Reading a VHH interface on a VapC-family toxin, one change at a time

The target is a bacterial VapC-family toxin, the toxin half of a type II toxin-antitoxin pair. The site poses a mixed chemical problem. Apolar side chains (I12, M44, V46, L57, F60) lie among acids (E43, E53, E91, D94) and bases (R49, K56, K111), while G15 and G47 offer little beyond backbone. A binder must therefore cover grease, answer charge and satisfy polar backbone together. The binder is a nanobody, and both chains are numbered sequentially from their first residue. Structures and rankings alike are computed, never measured: every verdict below rests on a predicted interface.

Target: MEKVLIDSDILIYIGNNDRSIIELVKKLEERNQLSISIITEMEMLVGCRNKQEFQKLDKFLRRFNVVALNEYISEIAKDLVKKYYLSHGLEIPDALIASTAIHWKIPLLTKNKKDFKFIQNLELIEF

Starting nanobody: QVQLQESGGGLVQAGGSLRLSCAASEHVFGAYITGWFRQAPGKEREFVAAIYKVLGSTYYADSVKGRFTISRDNAKRTQYLQMSSLKPEDTAVYYCAAQKRSGRHDDPGKYDYWGQGTQVTVSS

A model of the two together, with the target as the first chain:
């Protein structure tokens, strides 16, 4: 089964009940393992105020495989920041998400393509 | 470039109601949290209300709980603050704000985008 890395903005659109994004992700899930970076998971956790919201978020994220960081992803992310921070304002969370996709050679699904399209060796899903 | 724009402020009598609107650009629509803050003359900006868009959870400052309601119209990319039972101490400039990266909902330092503000004046 192929794999897809889902960016944070897609998850926000799903939580906001955007019908077209929900249908797109449902179709992708039929042929792909849906994945998120551990960075995305942590960003969502810090938006929660209490344990009940942690539990609700856990249920929301249950359909996604969480991809951990490793030493190679860390090195790729550092190199991306060196290459693209001054030119494109590439921020650390996006660098870590992109490096996860690059390292595992899985395509990234995002609505914010302009934040990623300049990154060499990163595949973005067309939609 | 305008990323957040408030409207709906004005003069209202105590006990009255007012609805503020916050229009968001498509670029800001992907924010984790949208919120409302207010600032009265000579005072610090204070938290009013917020919504965590992933879960739909809403949060309110104790001073407005039960009187103010945050809501949204996703088709229009617009957030609303319905204010009821208004008091003179609610007089302030009201700001819409958004967090691109998730953080504490009541910390203005965690908000990356801010509107220009709209004046609400509650007469006694």
């Amino acid at each position: 089964m192929e794999k897809v890395l889902i960016d944070s903005d897609i998850l926000i659109y799903i939580g906001n009940n955007d019908r077209s994004i929900i249908e797109l992700v449902k179709k992708l899930e039929e042929r792909n393992q849906l994945s998120i970076s551990i960075i995305t998971e942590m960003e969502m956790l810090v938006g929660c105020r209490n344990k009940q919201e942690f539990q609700k978020l856990d249920k929301f994220l249950r359909r996604f495989n969480v991809v951990a960081l490793n030493e190679y992803i860390s090195e790729i992310a550092k190199d991306l920041v060196k290459k693209y921070y001054l030119s494109h304002g590439l921020e650390i969370p996006d660098a870590l998400i992109a490096s996860t996709a690059i390292h595992w050679k899985i395509p990234l699904l995002t609505k914010n393509k302009k934040d990623f399209k300049f990154i060499q060796n990163l595949e973005l899903i067309e939609f | 470039q305008v990323q957040l724009q408030e409207s709906g402020g004005g003069l209202v009598q105590a006990g009255g109601s007012l609805r503020l609107s916050c229009a968001a650009s498509e670029h800001v629509f992907g924010a984790y949290i949208t919120g409302w803050f207010r600032q009265a003359p000579g005072k610090e900006r204070e938290f009013v209300a917020a919504i965590y868009k992933v879960l739909g959870s809403t949060y309110y400052a104790d001073s407005v709980k039960g009187r103010f309601t945050i809501s949204r119209d996703n088709a229009k990319r617009t957030q609303y603050l319905q204010m009821s039972s208004l008091k003179p101490e609610d007089t302030a400039v009201y700001y819409c704000a958004a967090q691109k990266r998730s953080g504490r909902h009541d910390d203005p330092g965690k908000y990356d985008y801010w509107g220009q503000g709209t004046q609400v004046t509650v007469s006694s």

Each step below alters the current lead, which at first is the starting nanobody.

1. The first step joins H27N in CDR1 with H105N in CDR3. The pair ranks far lower in the prediction, and the starting design remains the lead. Binder H27 hydrogen-bonds to target K114, and H105 packs against R49. The variant is not placed reliably, so its new contacts cannot be read. Asparagine is smaller than histidine and has no aromatic ring, which may weaken both contacts, but the two changes cannot be separated.

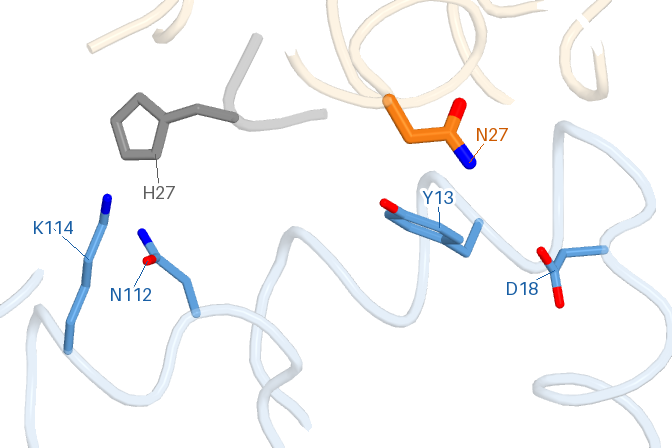
Close-up of H27N laid onto the earlier pose, with the old side chain gray, the new one orange and target residues Y13, D18, N112 and K114 blue. Here and below, any dashes link polar atoms that lie close in one sampled model; the text goes by what most predictions agree on, which may be fewer bonds.

2. Next come F29E in CDR1 and G103K in CDR3. Together they are expected to reduce affinity greatly, and the lead stands. F29 lightly touches target Y13 and N16; G103 lies near V46 and G47. No dependable placement emerges for the variant. A plausible reason is that both changes put charge where the binder had none, at 103 beside apolar V46.

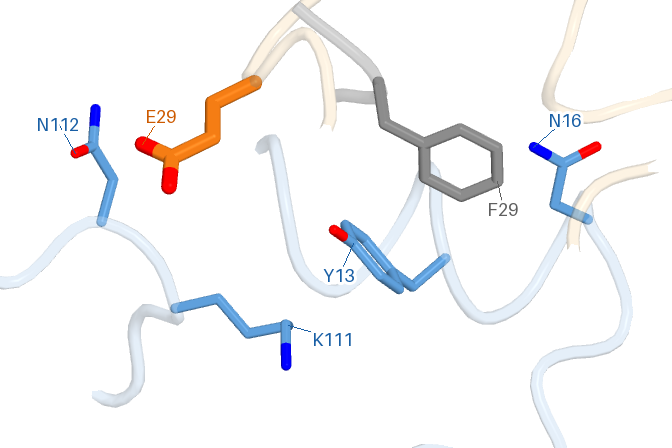
Close-up of F29E laid onto the earlier pose, with target residues Y13, N16, K111 and N112.

3. This step pairs L55I in CDR2 with S102G in CDR3. The variant comes out far behind in the prediction and is dropped. I55 keeps the packing of L55 on target E53, K56 and L57, and its backbone hydrogen bond to K56. At 102, the serine side chain's hydrogen bonds to the backbone of E43 and G47 disappear. Glycine has no side chain to replace them, a likely contributor to the loss, despite new contacts from H27 to N112 and K53 to I12.

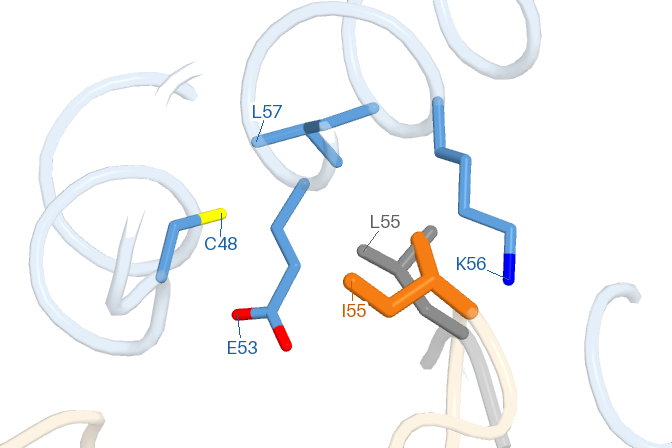
Close-up of L55I, with target residues C48, E53, K56 and L57.

4. G30H, in CDR1, is tried alone. It ranks far lower in the prediction, so the lead is unchanged. G30 only grazes target I12 and Y13, and the histidine variant has no trustworthy pose to compare. The added bulk may not be accommodated in this particular background, though the contacts cannot confirm that.

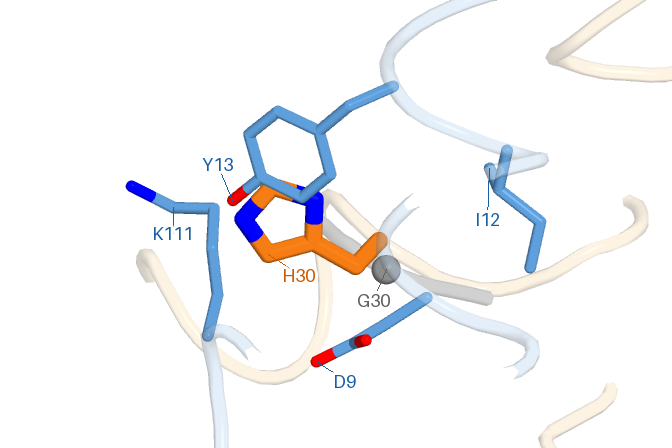
Close-up of G30H laid onto the earlier pose, with target residues D9, I12, Y13 and K111.

5. E26N in CDR1 is combined with K53I in CDR2. The predicted ranking is about level with the lead, and the change is not carried forward. N26 retains the faint contact of E26 with target Y13. I53 keeps packing on N16 and adds I12, while neighbouring V54 loses M44. One apolar contact gained and another lost may roughly cancel.

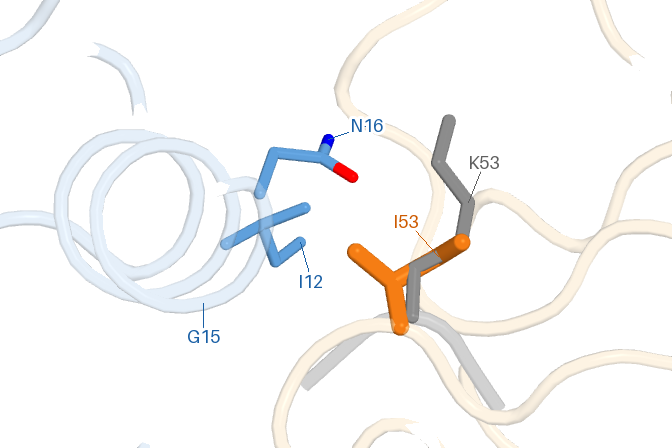
Close-up of K53I, with target residues I12, G15 and N16.

6. L55A shortens a CDR2 side chain. It is expected to be a far weaker binder, and L55 stays. In the lead, L55 packs on target E53, K56 and L57, and its backbone hydrogen-bonds to K56. The alanine variant yields no reliable pose. Alanine offers much less apolar surface, which probably leaves this patch poorly covered.

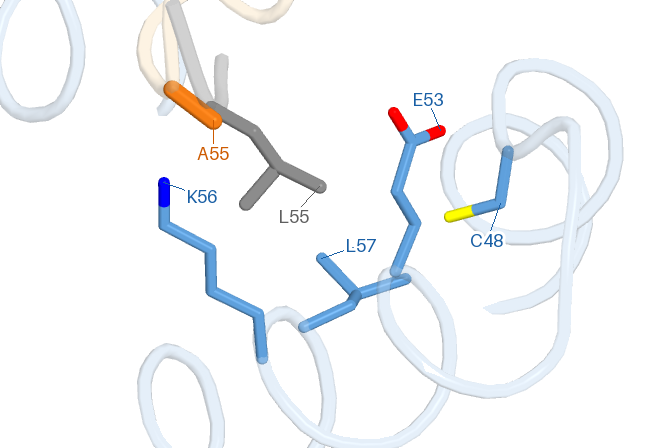
Close-up of L55A laid onto the earlier pose, with target residues C48, E53, K56 and L57.

7. E26I in CDR1 and G103I in CDR3 are introduced together. The prediction places the pair far behind, and neither is kept. E26 slightly touches target Y13, and G103 sits close to V46 and G47. With the variant's placement uncertain, the contacts do not explain the result. Bulk at 103 is one possible problem, as it is for the earlier lysine, but both tests include a second change.

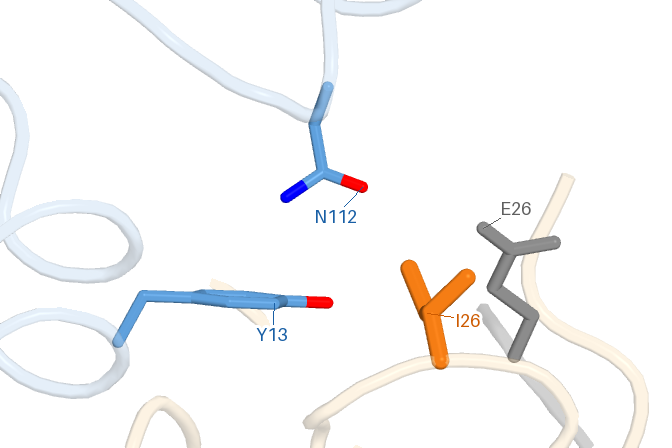
Close-up of E26I, with target residues Y13 and N112.

8. Two neighbours in CDR3 change here, R101K/S102Y. The variant ranks far lower in the prediction, leaving the lead intact. R101 forms salt bridges with target E43, E91 and D94 and packs on P93; S102 hydrogen-bonds to the backbone of E43 and G47. The variant's pose is not dependable. Lysine preserves the positive charge, so charge alone cannot account for the drop; tyrosine's much larger size may be harder to fit.

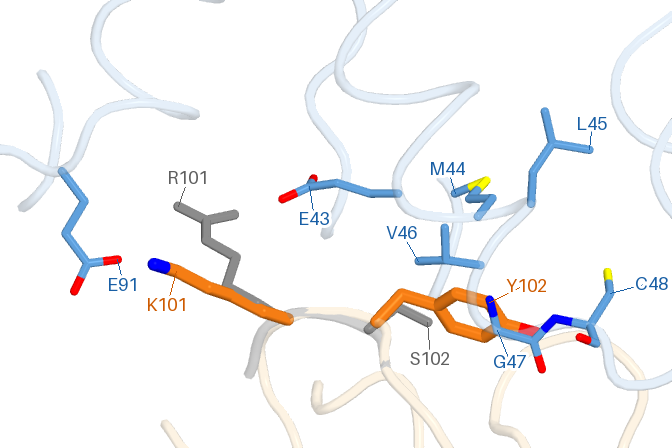
Close-up of R101K/S102Y laid onto the earlier pose, with target residues E43, M44, L45, V46, G47, C48 and E91.

9. I33Y alters a single CDR1 residue. It comes out ahead in the prediction and becomes the current lead. I33 has no steady contact with the target, whereas the Y33 side chain hydrogen-bonds to the backbone of G47 and packs on that glycine. Tyrosine's combination of ring and polar hydroxyl plausibly suits this spot. H27 also gains N112, K53 gains I12 and S102 packs on E43, while Y59 loses its packing on E53.

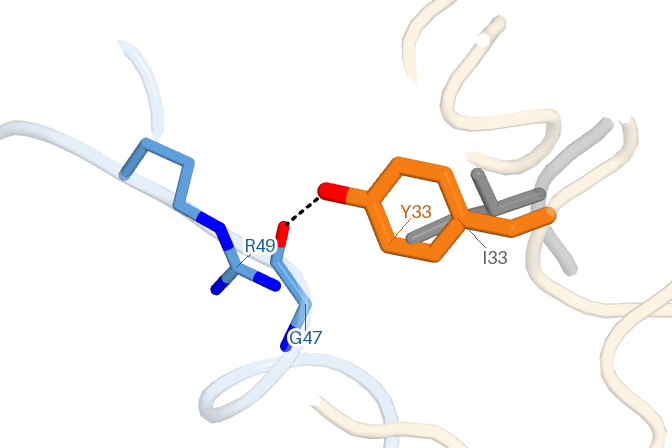
Close-up of I33Y, with target residues G47 and R49.

10. S102D is tested alone in the new lead. It is expected to reduce affinity greatly, so S102 is retained. That serine hydrogen-bonds to the backbone of target E43 and G47 and packs on E43 and V46. The aspartate variant has no reliable pose. A negative charge beside acidic E43 is likely to be unfavorable.

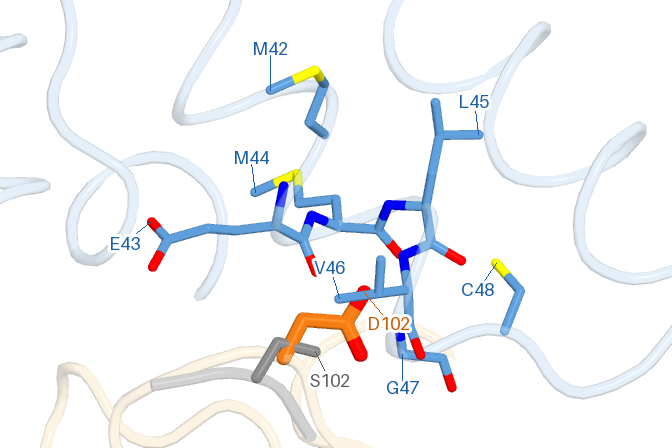
Close-up of S102D laid onto the earlier pose, with target residues M42, E43, M44, L45, V46, G47 and C48.

11. L55I returns, now with G56Q beside it in CDR2. The pair ranks higher in the prediction and is carried forward. I55 preserves the packing on target E53, K56 and L57 and adds a backbone hydrogen bond to K56. Q56 hydrogen-bonds to the backbone of G15, where G56 had no steady contact. The new polar side chain may help, but the changes are not isolated. H105 regains R49, while N74 loses N16, G103 loses its backbone bond to R49, and R104 now lies near like-charged R49.

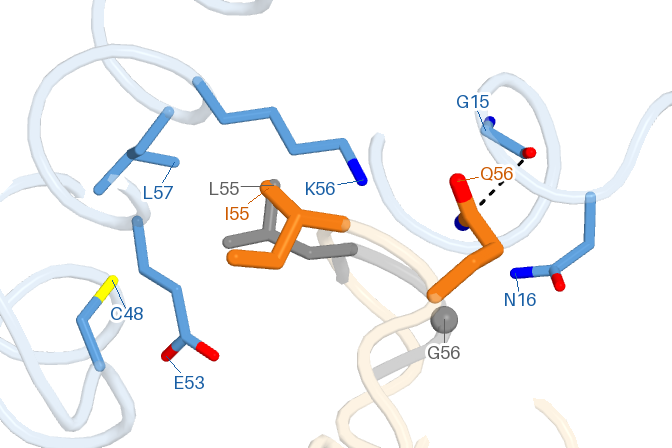
Close-up of L55I/G56Q, with target residues G15, N16, C48, E53, K56 and L57.

12. Y52F in CDR2 accompanies S102D in CDR3. The combination is expected to be a far weaker binder, and the lead is kept. F52 still packs on target G47 and C48 but loses M44, including the tyrosine side chain's hydrogen bond to its backbone. D102 packs on V46 without the serine's bonds to E43 and G47. Phenylalanine lacks the hydroxyl, and aspartate brings charge near E43; either could contribute. New contacts from Q56 and N74 to N16 do not rescue the ranking.

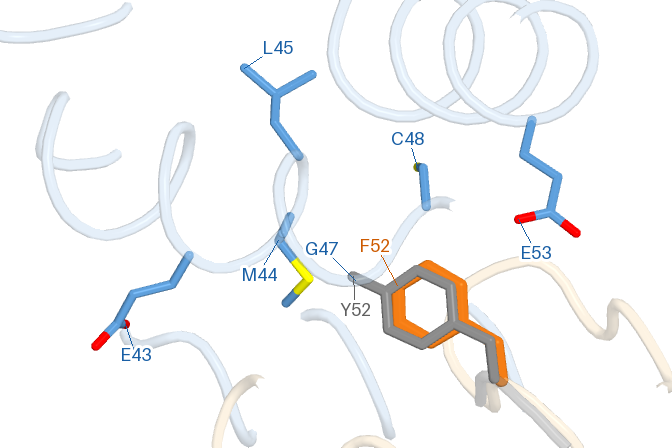
Close-up of Y52F, with target residues E43, M44, L45, G47, C48 and E53.

13. Y59S in CDR2 is paired with R104Y in CDR3. The variant comes out clearly behind in the prediction and is set aside. Y59 packs on target R49 and E53 and hydrogen-bonds to E53; S59 contacts only R49. Serine's smaller size probably limits its reach across the two. Y104 removes the like-charge proximity to R49 but finds no steady contact. Elsewhere, Q56 exchanges the G15 backbone for N16.

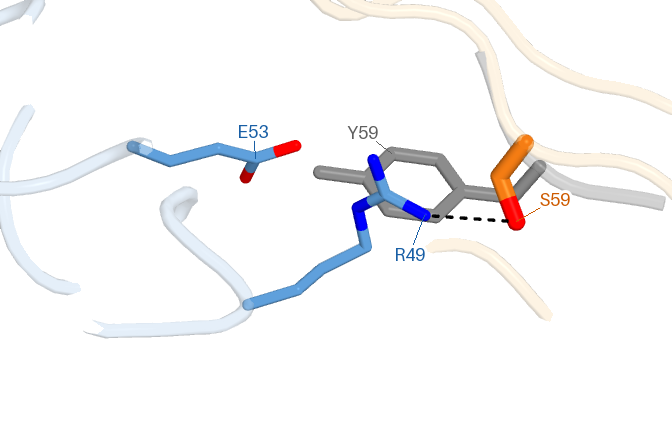
Close-up of Y59S, with target residues R49 and E53.

14. G30H is now joined by K53S in CDR2. This pair is expected to enhance affinity and becomes the current lead. H30 packs on target Y13 and N16 and hydrogen-bonds to N16, while S53 gives up K53's packing on I12 and its backbone bond to N16. Histidine's polar ring plausibly suits this mixed surface, and the smaller serine may make room for it, though K53S is never tested alone. Q56 also gains N16.

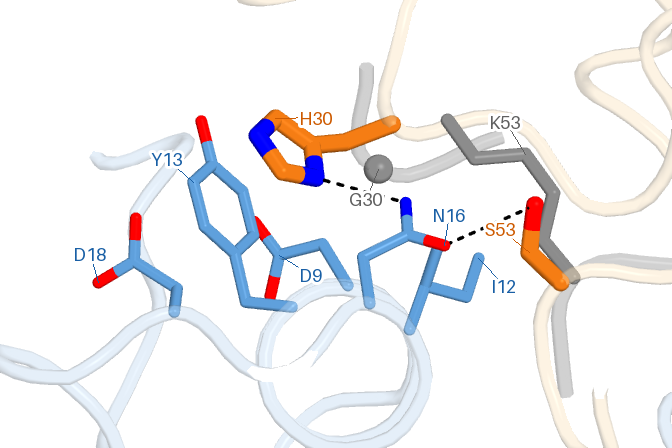
Close-up of G30H/K53S, with target residues D9, I12, Y13, N16 and D18.

15. Q56D in CDR2 is combined with R104Y in CDR3. The pair ranks plainly lower in the prediction, and the lead holds. The Q56 side chain hydrogen-bonds to N16 and to the backbone of G15; D56 has no steady target contact. Aspartate is shorter and charged, perhaps a poorer match here. Y104 merely grazes R49, and R101 loses its salt bridge with D94, so the blame remains shared.

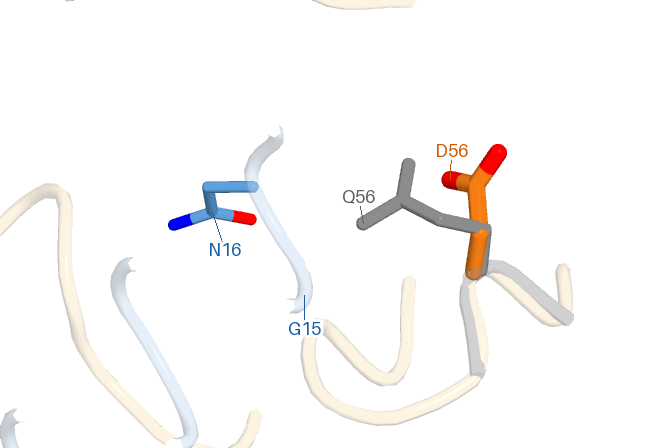
Close-up of Q56D, with target residues G15 and N16.

16. A31G makes a small change in CDR1. It is nevertheless expected to be a weaker binder, and A31 remains. Both residues touch target I12 only lightly, so the local contact does not explain the result. Losses appear farther away: R72 no longer hydrogen-bonds to N16, nor S102 to the backbone of G47.

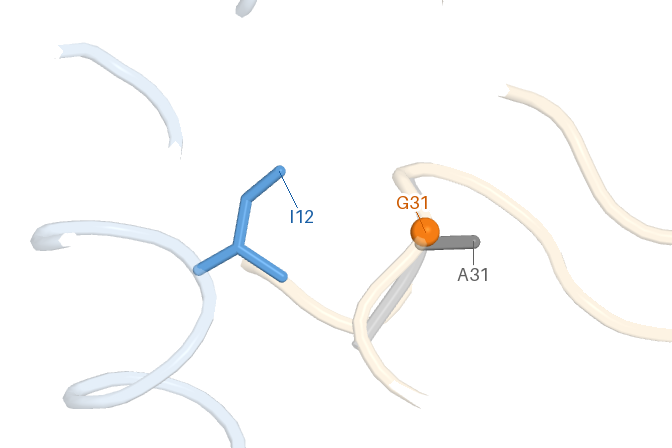
Close-up of A31G, with target residue I12.

17. Y32W in CDR1 joins S57N in CDR2. The variant comes out behind in the prediction, and the lead is unchanged. W32 packs on target S8, I12, E43 and M44 but loses Y32's hydrogen bond to E43. N57 gains hydrogen bonds to E53 and K56. The missing tyrosine hydroxyl may matter, yet the added contacts leave the drop only partly explained.

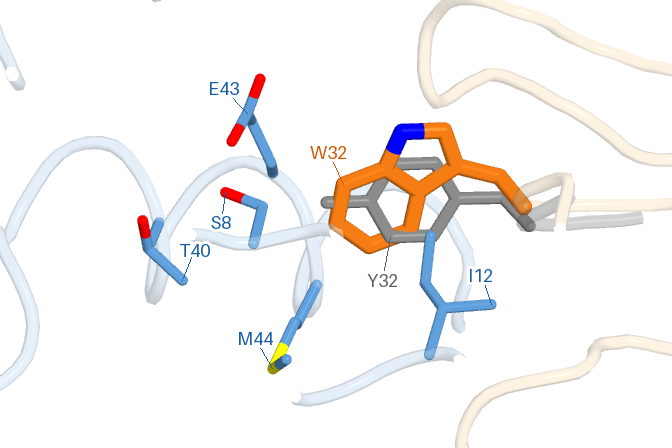
Close-up of Y32W, with target residues S8, I12, T40, E43 and M44.

18. I55E and S57M both fall in CDR2. Together they rank far lower in the prediction and are not adopted. I55 packs on target E53 and K56; E55 keeps only K56, while M57 packs on E53. Placing a negative charge near E53 probably hurts. R101 also loses D94, and S102 loses the G47 backbone.

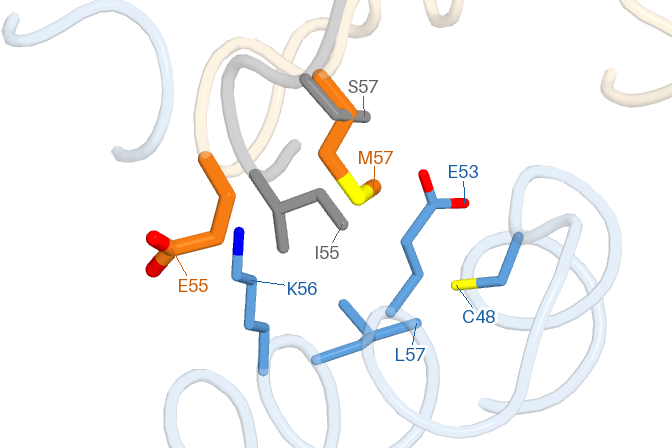
Close-up of I55E/S57M, with target residues C48, E53, K56 and L57.

The best design overall is the lead from step 14, carrying G30H, I33Y, K53S, L55I and G56Q. It is predicted to bind far more strongly than the starting nanobody.

Final nanobody: QVQLQESGGGLVQAGGSLRLSCAASEHVFHAYYTGWFRQAPGKEREFVAAIYSVIQSTYYADSVKGRFTISRDNAKRTQYLQMSSLKPEDTAVYYCAAQKRSGRHDDPGKYDYWGQGTQVTVSS

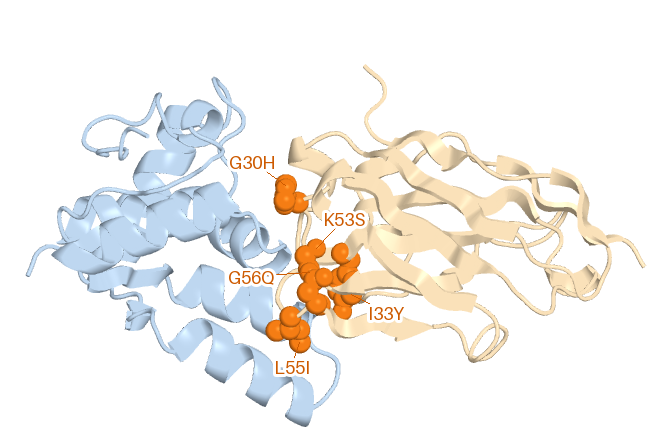
The whole final complex, with the target pale blue, the binder pale orange and the side chains that differ from the start shown as orange spheres.

What this target wants, as far as the predictions favor anything, is a polar and aromatic surface with a few well-placed apolar and charged groups. The clearest gain is tyrosine at 33, which meets G47. Position 55 favors a leucine-sized apolar side chain over E53 and K56: alanine alone fails, and glutamate fails in a pair. Serine at 102 suits the E43 and G47 backbone; aspartate fails even alone, while glycine and tyrosine fail only in company.

Other lessons are less certain. Histidine at 30 is favored alongside S53, not in the original background. Glutamine at 56 reaches G15 and N16, though its benefit is never separated from L55I. Tyrosines at 32, 52 and 59 and arginine at 101, which faces E43, E91 and D94, look worth keeping, but their replacements were all paired. A31 is best left alone, for reasons the contacts do not show. The predictions advise against added negative charge near E43 or E53, and suggest caution with bulk at G103. Nor does removing R104 from beside R49 show a benefit: both tyrosine pairs rank lower.